The starting design was a 65-residue minibinder modelled against an MmcQ/YjbR family DNA-binding protein from Alphaproteobacteria.

Target sequence: MTTRDLTNKICASLPGSENSDPWKDVGKSADHDGPRHDVWKIGGKMYACVGSKTPGVSVKTDSIETAQMLIDVGLGTKAPYFHRSWVLLNEDVDEDELRHRLIGAYKIIRGKLTKKAQAALPPFEG

Starting design: NSEEEKEKKIKILKEKISIYKEGLQALEEEKKKNPDSDDNDEIALMMMAAQEMIDYLEEKLEKLQ

This is the structural model for those sequences.
């Protein structure tokens, strides 16, 4: 199972989590063999992303300091273009670490939604 | 003929690459206008996606040349 497949499996299991692809939504992407992304959102807000050719998984963390610590210990690199609180986890990231970081990212973004938006989502206990 | 079709595909790929590179630059400039905006995550996503499209098109171009 690839890191993409595992990411998609974990993210799809999270309540209210939705997959999207920027080029699929633009309407100009008529090229079916072109790049494909797996963007994971909760309440319309992105928390994780798998690029088409870029190895690894971009995930939101709770702070610039957390993202830098993950980079310093060798679990990831700076996620290009994203805010410094995001980290690009390595392609060979351990499954337990990947799961921890994906669930963490989901919780961070879900918690930043308005209370009305959170109440409209399926419940999440973990 | 096959050679003419190949040259036409090359020209189209080069034009698409140029368009996506211009789009990437425009997204970068838009992001700079509001560095702490909530919209910047979406702009960053579009920038990453544009770069990956450029990489894909450049790979296709390399295989034809």
């Amino acid at each position: 199972m690839t890191t993409r497949d595992l990411t998609n499996k974990i993210c799809a299991s999270l309540p209210g989590s939705e997959n999207s692809d920027p080029w699929k939504d633009v309407g100009k992407s008529a090229d079916h063999d072109g790049p494909r992304h797996d963007v994971w959102k909760i309440g319309g807000k992105m928390y994780a992303c798998v690029g088409s050719k870029t190895p690894g998984v971009s995930v939101k963390t709770d702070s610039i300091e957390t993202a830098q610590m993950l980079i310093d210990v060798g679990l990831g690199t700076k996620a290009p273009y994203f805010h410094r609180s995001w980290v690009l986890l390595n392609e060979d990231v351990d499954e337990d670490e990947l799961r921890h970081r994906l669930i963490g990212a989901y919780k961070i973004i879900r918690g930043k939604l308005t209370k009305k938006a959170q109440a409209a989502l399926p419940p999440f206990e973990g | 003929n096959s050679e003419e079709e190949k040259e036409k595909k090359i020209k189209i790929l080069k034009e698409k690459i140029s368009i996506y590179k211009e789009g990437l630059q425009a997204l970068e400039e838009e992001k700079k206008k509001n560095p702490d905006s909530d919209d910047n995550d979406e702009i960053a996503l579009m920038m990453m996606a544009a770069q990956e499209m450029i990489d894909y098109l450049e790979e296709k171009l390399e295989k034809l040349q």

The binder's second helix made most of the contacts, lying across target strands and loops from Y81 and W86 to P35 and K53. Its first helix touched target W23 and Y81. All structures and changes in binding were computed predictions, and none was checked by experiment. Each round altered the parent sequence, meaning the best design up to that point. Residues belong to the binder unless labelled as the target's.

## Round 1: D41->E/A50->G

D41 hydrogen-bonded to and packed against target W86, while A50 grazed target W23. As for D41->E/A50->G, the binder ended up with far worse predicted binding. E41 kept the old contacts and added a salt bridge to target K60, so the interface explained little. Glycine may have destabilized the helix.

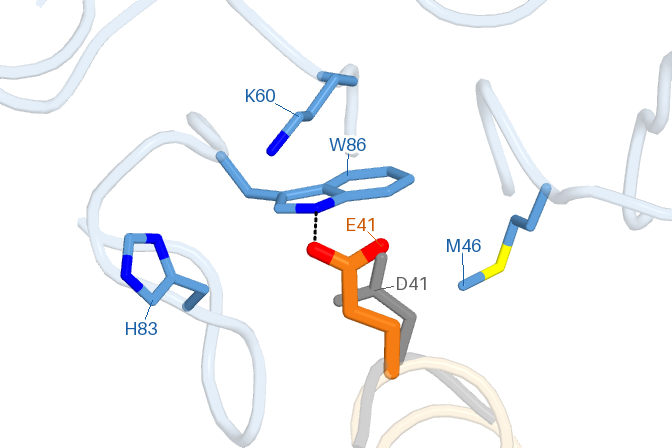
D41->E near target K60 and W86, with the old side chain gray, the new one orange and target residues blue. These views use one predicted model apiece and draw its polar contacts as dashes; the discussion ignores those that don't recur across predictions.

## Round 2: L45->A/A49->I

L45 rested on target P22, V39 and M46. A49 lay against target P22 and W23, with a backbone hydrogen bond to the latter. Computed against the parent sequence, L45->A/A49->I was positive for binding, and both swaps were kept. A45 packed on target M46 and F82, and I49 on target P22, W23 and H37. Moving bulk one helical turn along probably suited this surface better.

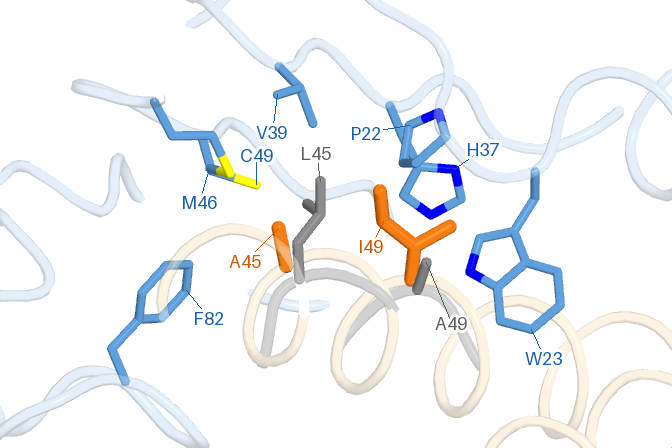
L45->A/A49->I among target P22, W23, H37, M46 and F82.

## Round 3: Q51->V/M53->V

Q51 brushed target Y81, and M53 packed against target P35 and H37. Against the target, Q51->V/M53->V made for a worse binder in the prediction. V51 still only brushed target Y81, and V53 no longer reached target H37. Valine's short reach and poor fit to helices could both have contributed.

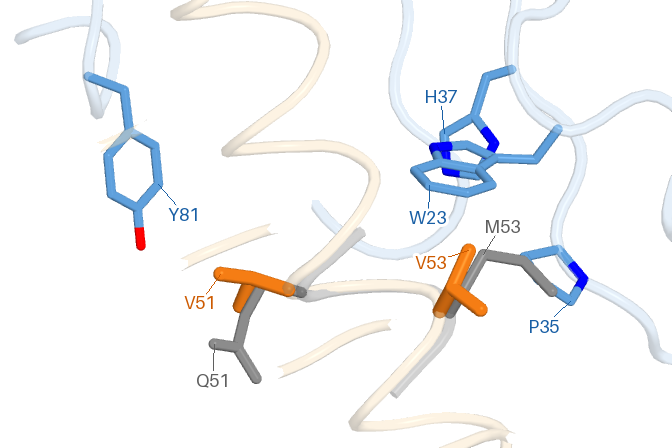
Q51->V/M53->V beside target P35, H37 and Y81.

## Round 4: K16->R/E52->Y

K16 lightly touched target V26 and S29. E52 hydrogen-bonded to target H37, S52 and T54 and to the backbone of the target's S52–T54 loop. Here K16->R/E52->Y kept predicted binding about steady, and the parent sequence stayed. R16 found no lasting partner, while Y52 traded the hydrogen bonds for packing on target T54 and P55, which may have compensated.

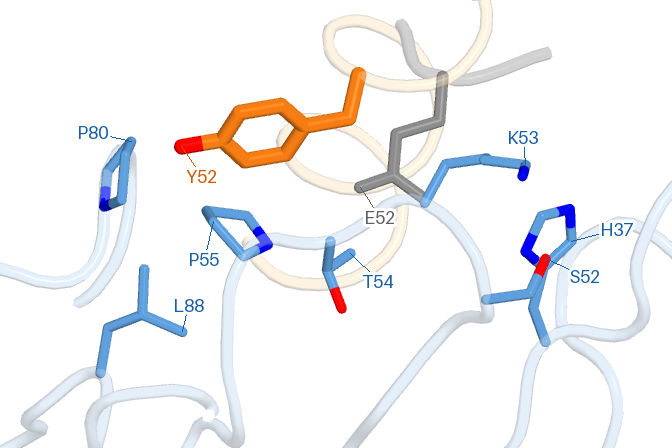
E52->Y near target H37, T54 and P55.

## Round 5: A45->P/D55->E

A45 sat against target M46 and F82, and D55 against target K53. A45->P/D55->E, when placed in the parent sequence, shifted predicted binding unfavorably. Both new residues kept those partners, but salt bridges to target K41 and K45 disappeared as one to target K60 formed. Proline, lacking a backbone NH, may have distorted the helix.

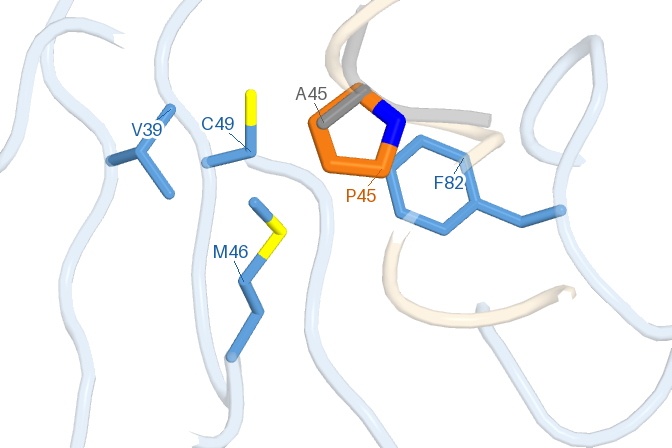
A45->P beside target M46 and F82.

## Round 6: A44->W/E52->K

A44 packed on target Y81 and F82, and E52 held the target's S52–T54 loop. With A44->W/E52->K, the binder ended up binding far worse in the model. W44 met the same two rings, but K52 made only glancing contacts. Lysine cannot accept hydrogen bonds and may have been repelled by target K53, though crowding by tryptophan was also possible.

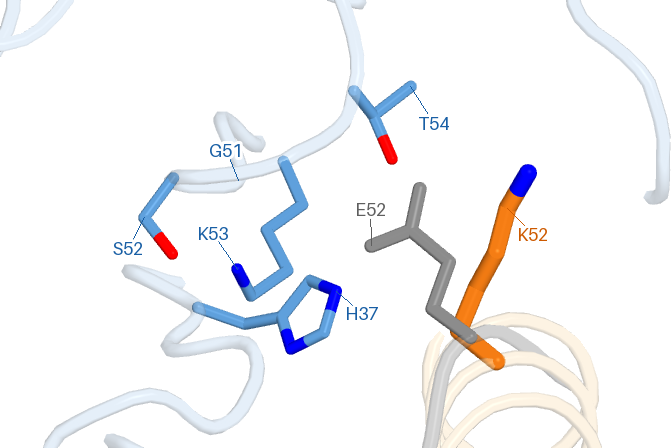
E52->K near target H37, S52, K53 and T54.

## Round 7: E52->Q/K60->Y

E52 bonded to three backbone positions in the target loop, and K60 formed a salt bridge with target D31. The computed outcome of E52->Q/K60->Y against the parent sequence was negative for binding. Q52 still bonded to target H37 and T54 but held the backbone only at target S52. Y60 packed on target H32 instead of pairing charges. Either loss could have mattered.

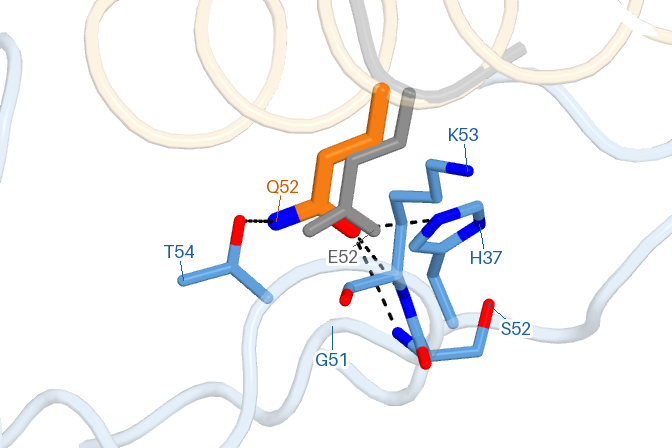
E52->Q beside target H37, S52, K53 and T54.

## Round 8: M47->Q/E52->N

M47 leaned on target Y81, while E52 engaged target H37 and the neighboring loop. Against the target, M47->Q/E52->N made for a better predicted binder, which became the parent sequence. Q47 stayed on target Y81, where L24 joined it. N52 kept all three backbone hydrogen bonds and the bond to target T54. Its shorter amide may have held the loop with less flexibility to give up, although the swaps were not separated.

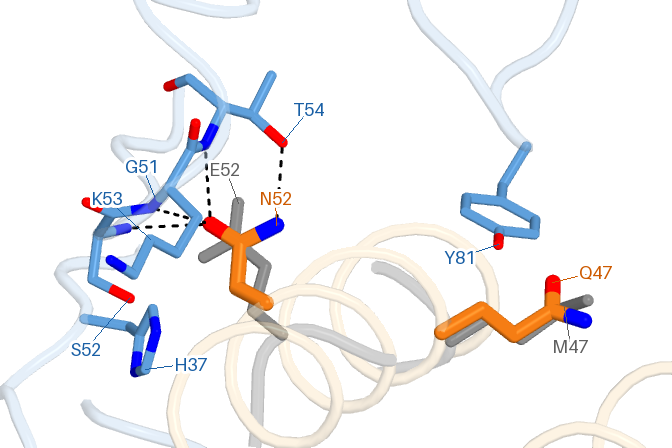
M47->Q/E52->N with target Y81, H37 and the S52–T54 loop.

## Round 9: K16->R/L57->V

K16 now formed a salt bridge with target D31, which L57 only grazed. Here K16->R/L57->V held computed binding roughly steady, and neither swap was adopted. R16 preserved the salt bridge and V57 had no stable contact, so apparently little of value changed.

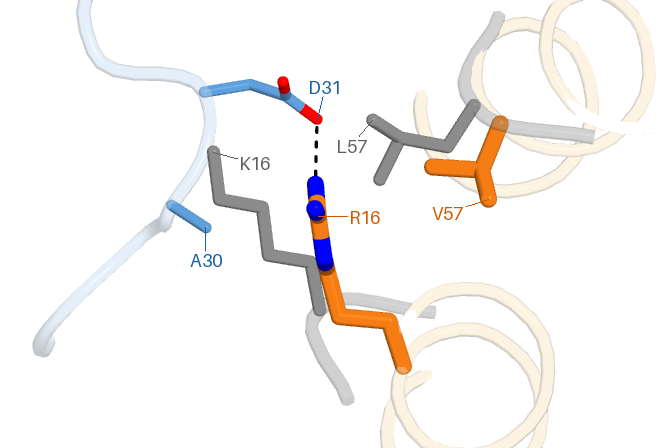
K16->R/L57->V near target A30 and D31.

## Round 10: D39->N/Q51->F

D39 made slight contact with target K45, and Q51 packed on target Y81. Placed in the parent sequence, D39->N/Q51->F moved predicted binding in the wrong direction. N39 drifted out of steady contact, while F51 remained on target Y81. The contacts gave no clear cause, though losing a negative charge near a lysine or a polar group near a tyrosine might have hurt.

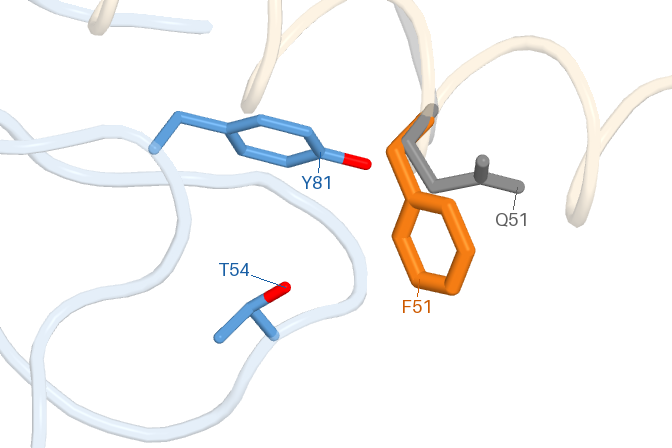
Q51->F near target T54 and Y81.

## Round 11: A50->G/Y56->P

A50 packed on target W23, and Y56 covered target G34 and P35. As for A50->G/Y56->P, the binder ended up far weaker by prediction. G50 hardly met target W23, and P56 merely brushed target K53. Besides removing packing, both swaps probably undermined the main binding helix.

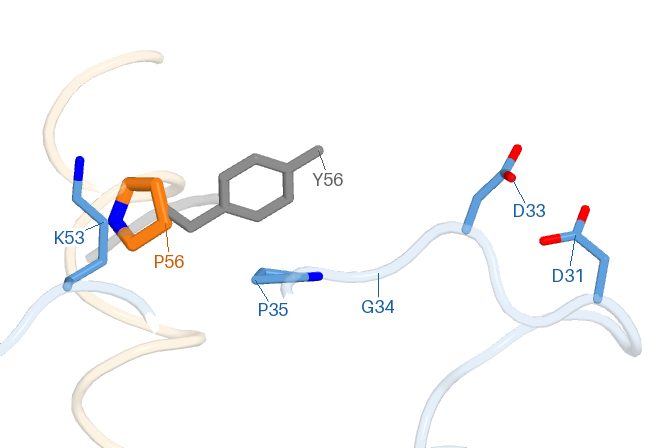
Y56->P near target G34, P35 and K53.

## Round 12: M48->Q/A50->V

M48 lay on target C49, G51 and Y81, and A50 on target W23. Compared with the parent sequence, M48->Q/A50->V computed as negative for binding. Q48 turned toward target P80 and F82, hydrogen-bonding to target S58 and the P80 backbone, while V50 kept only a faint touch on target W23. The new bonds may not have repaid the lost nonpolar packing.

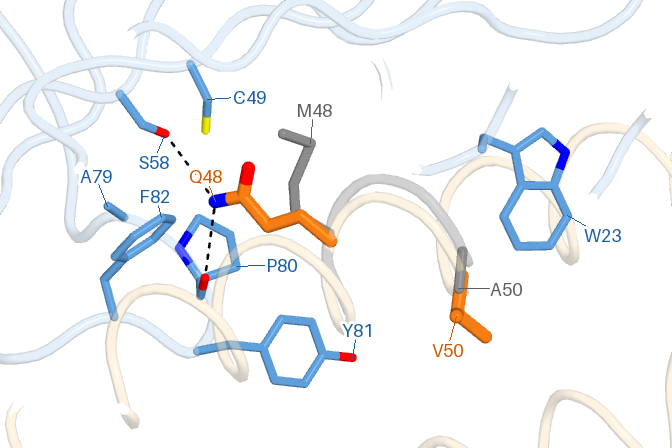
M48->Q/A50->V with target W23, C49, S58, P80 and F82.

## Round 13: N52->Q/M53->F

N52 bonded to the target's S52–T54 backbone, and M53 packed on target P35 and H37. Against the target, N52->Q/M53->F made for a worse modelled binder. F53 kept both partners, whereas Q52 bonded to target H37 and T54 but let go of the backbone. As in round 7, glutamine seemed poorly matched to this loop.

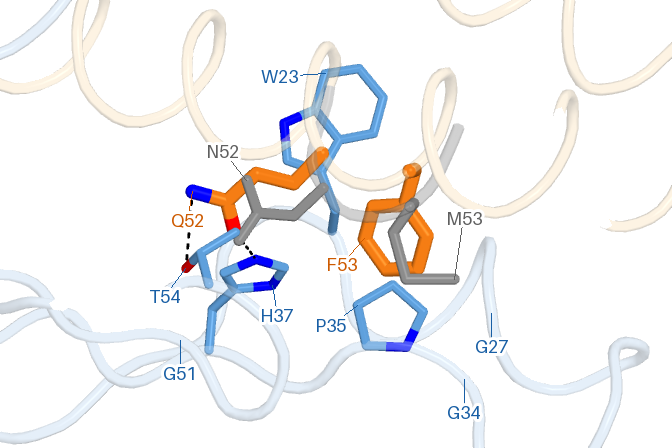
N52->Q/M53->F near target P35, H37 and T54.

## Round 14: M48->F/N52->E

M48 covered target C49, G51 and Y81, and N52 held the target loop. Here M48->F/N52->E left expected binding about level, so the parent sequence was retained. F48 packed on target C49, G51 and T54, and E52 made all three backbone bonds. Since glutamate had been replaced in the round 8 gain, a cost here might have masked a benefit from phenylalanine.

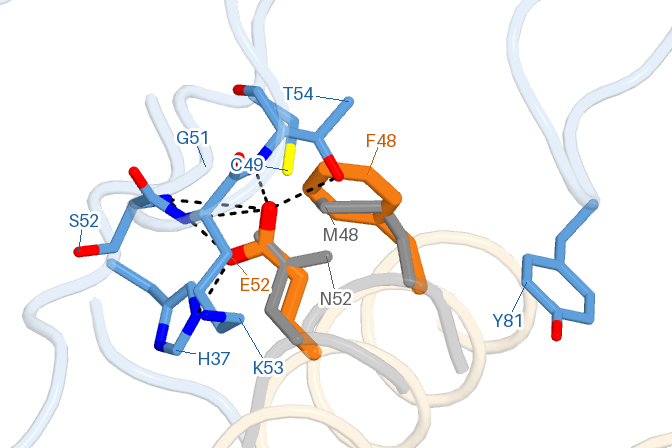
M48->F/N52->E with target H37, C49, G51 and the S52–T54 loop.

## Round 15: Y20->H/M48->N

Y20 rested on target W23, and M48 on target C49, G51 and Y81. Y20->H/M48->N, when placed in the parent sequence, shifted predicted binding sharply downward. H20 stayed on target W23, but N48 only skimmed target S58, P80, Y81 and F82. A short polar side chain likely left the nonpolar patch unfilled.

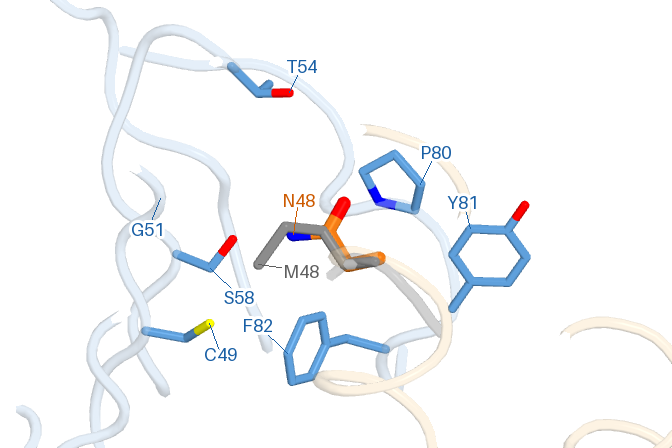
M48->N near target C49, S58, P80, Y81 and F82.

## Round 16: I19->F/M48->F

I19 had no consistent target contact, while M48 packed on target C49, G51 and Y81. With I19->F/M48->F, the binder ended up with better predicted binding, and both swaps were kept. F19 reached target W23 and A30, and F48 covered target C49, G51, T54 and F82. Y20 also gained hydrogen bonds to target S29 and the A30 backbone. Both rings plausibly helped by burying more surface, but neither was tested alone.

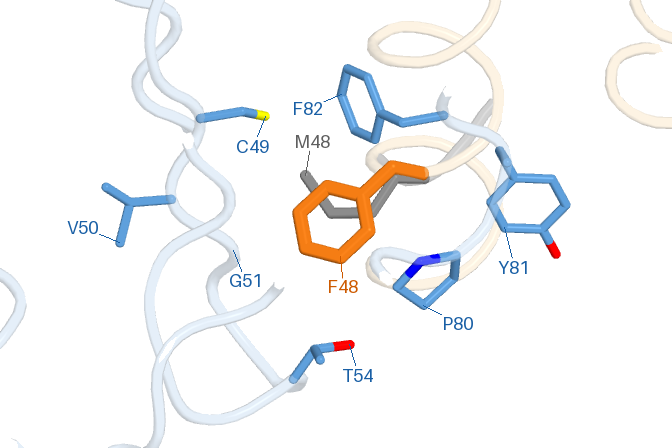
M48->F among target C49, G51, T54 and F82.

## What the target wanted

The best design came from round 16 and carried I19->F/L45->A/M47->Q/M48->F/A49->I/E52->N. It was predicted to bind far better than the starting design, with a confidently modelled interface.

Final design: NSEEEKEKKIKILKEKISFYKEGLQALEEEKKKNPDSDDNDEIAAMQFIAQNMIDYLEEKLEKLQ

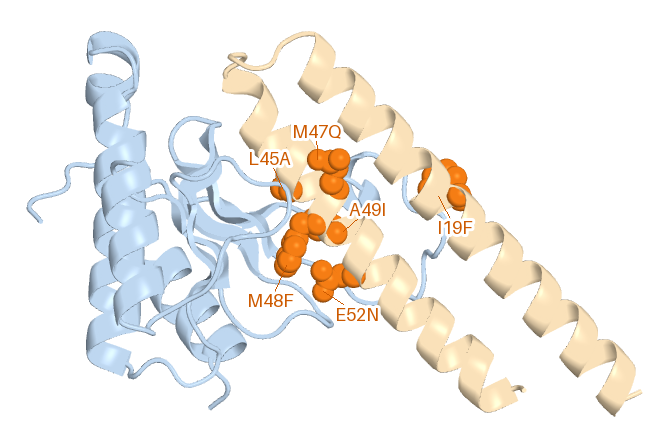
The final complex, with the target pale blue, the binder pale orange and side chains that differ from the start as orange spheres.

Because swaps came in pairs, preferences at single positions remained inferences. The predictions favored a nonpolar center on the second helix: phenylalanine or methionine at 48 over target C49 and G51, isoleucine at 49 against target P22, W23 and H37, and methionine at 53 on target P35. Small alanines at 44, 45 and 50 sat against the target's aromatic rings, and F19 and Y20 extended the packing around target W23.

At 52, the predictions favored a side chain able to hydrogen-bond with the target's S52–T54 backbone, with asparagine in the best design and glutamate workable, although tyrosine was tolerated through packing. Glutamines at 47 and 51 flanked target Y81. Around the rim, K16, E42 and E59 paired with target D31, K41 and K53, and D41 bonded to target W86.

The predictions disfavored designs with glycine or proline in the second helix, polar amides at 48, glutamine or lysine at 52, and valine or phenylalanine at 51 and 53.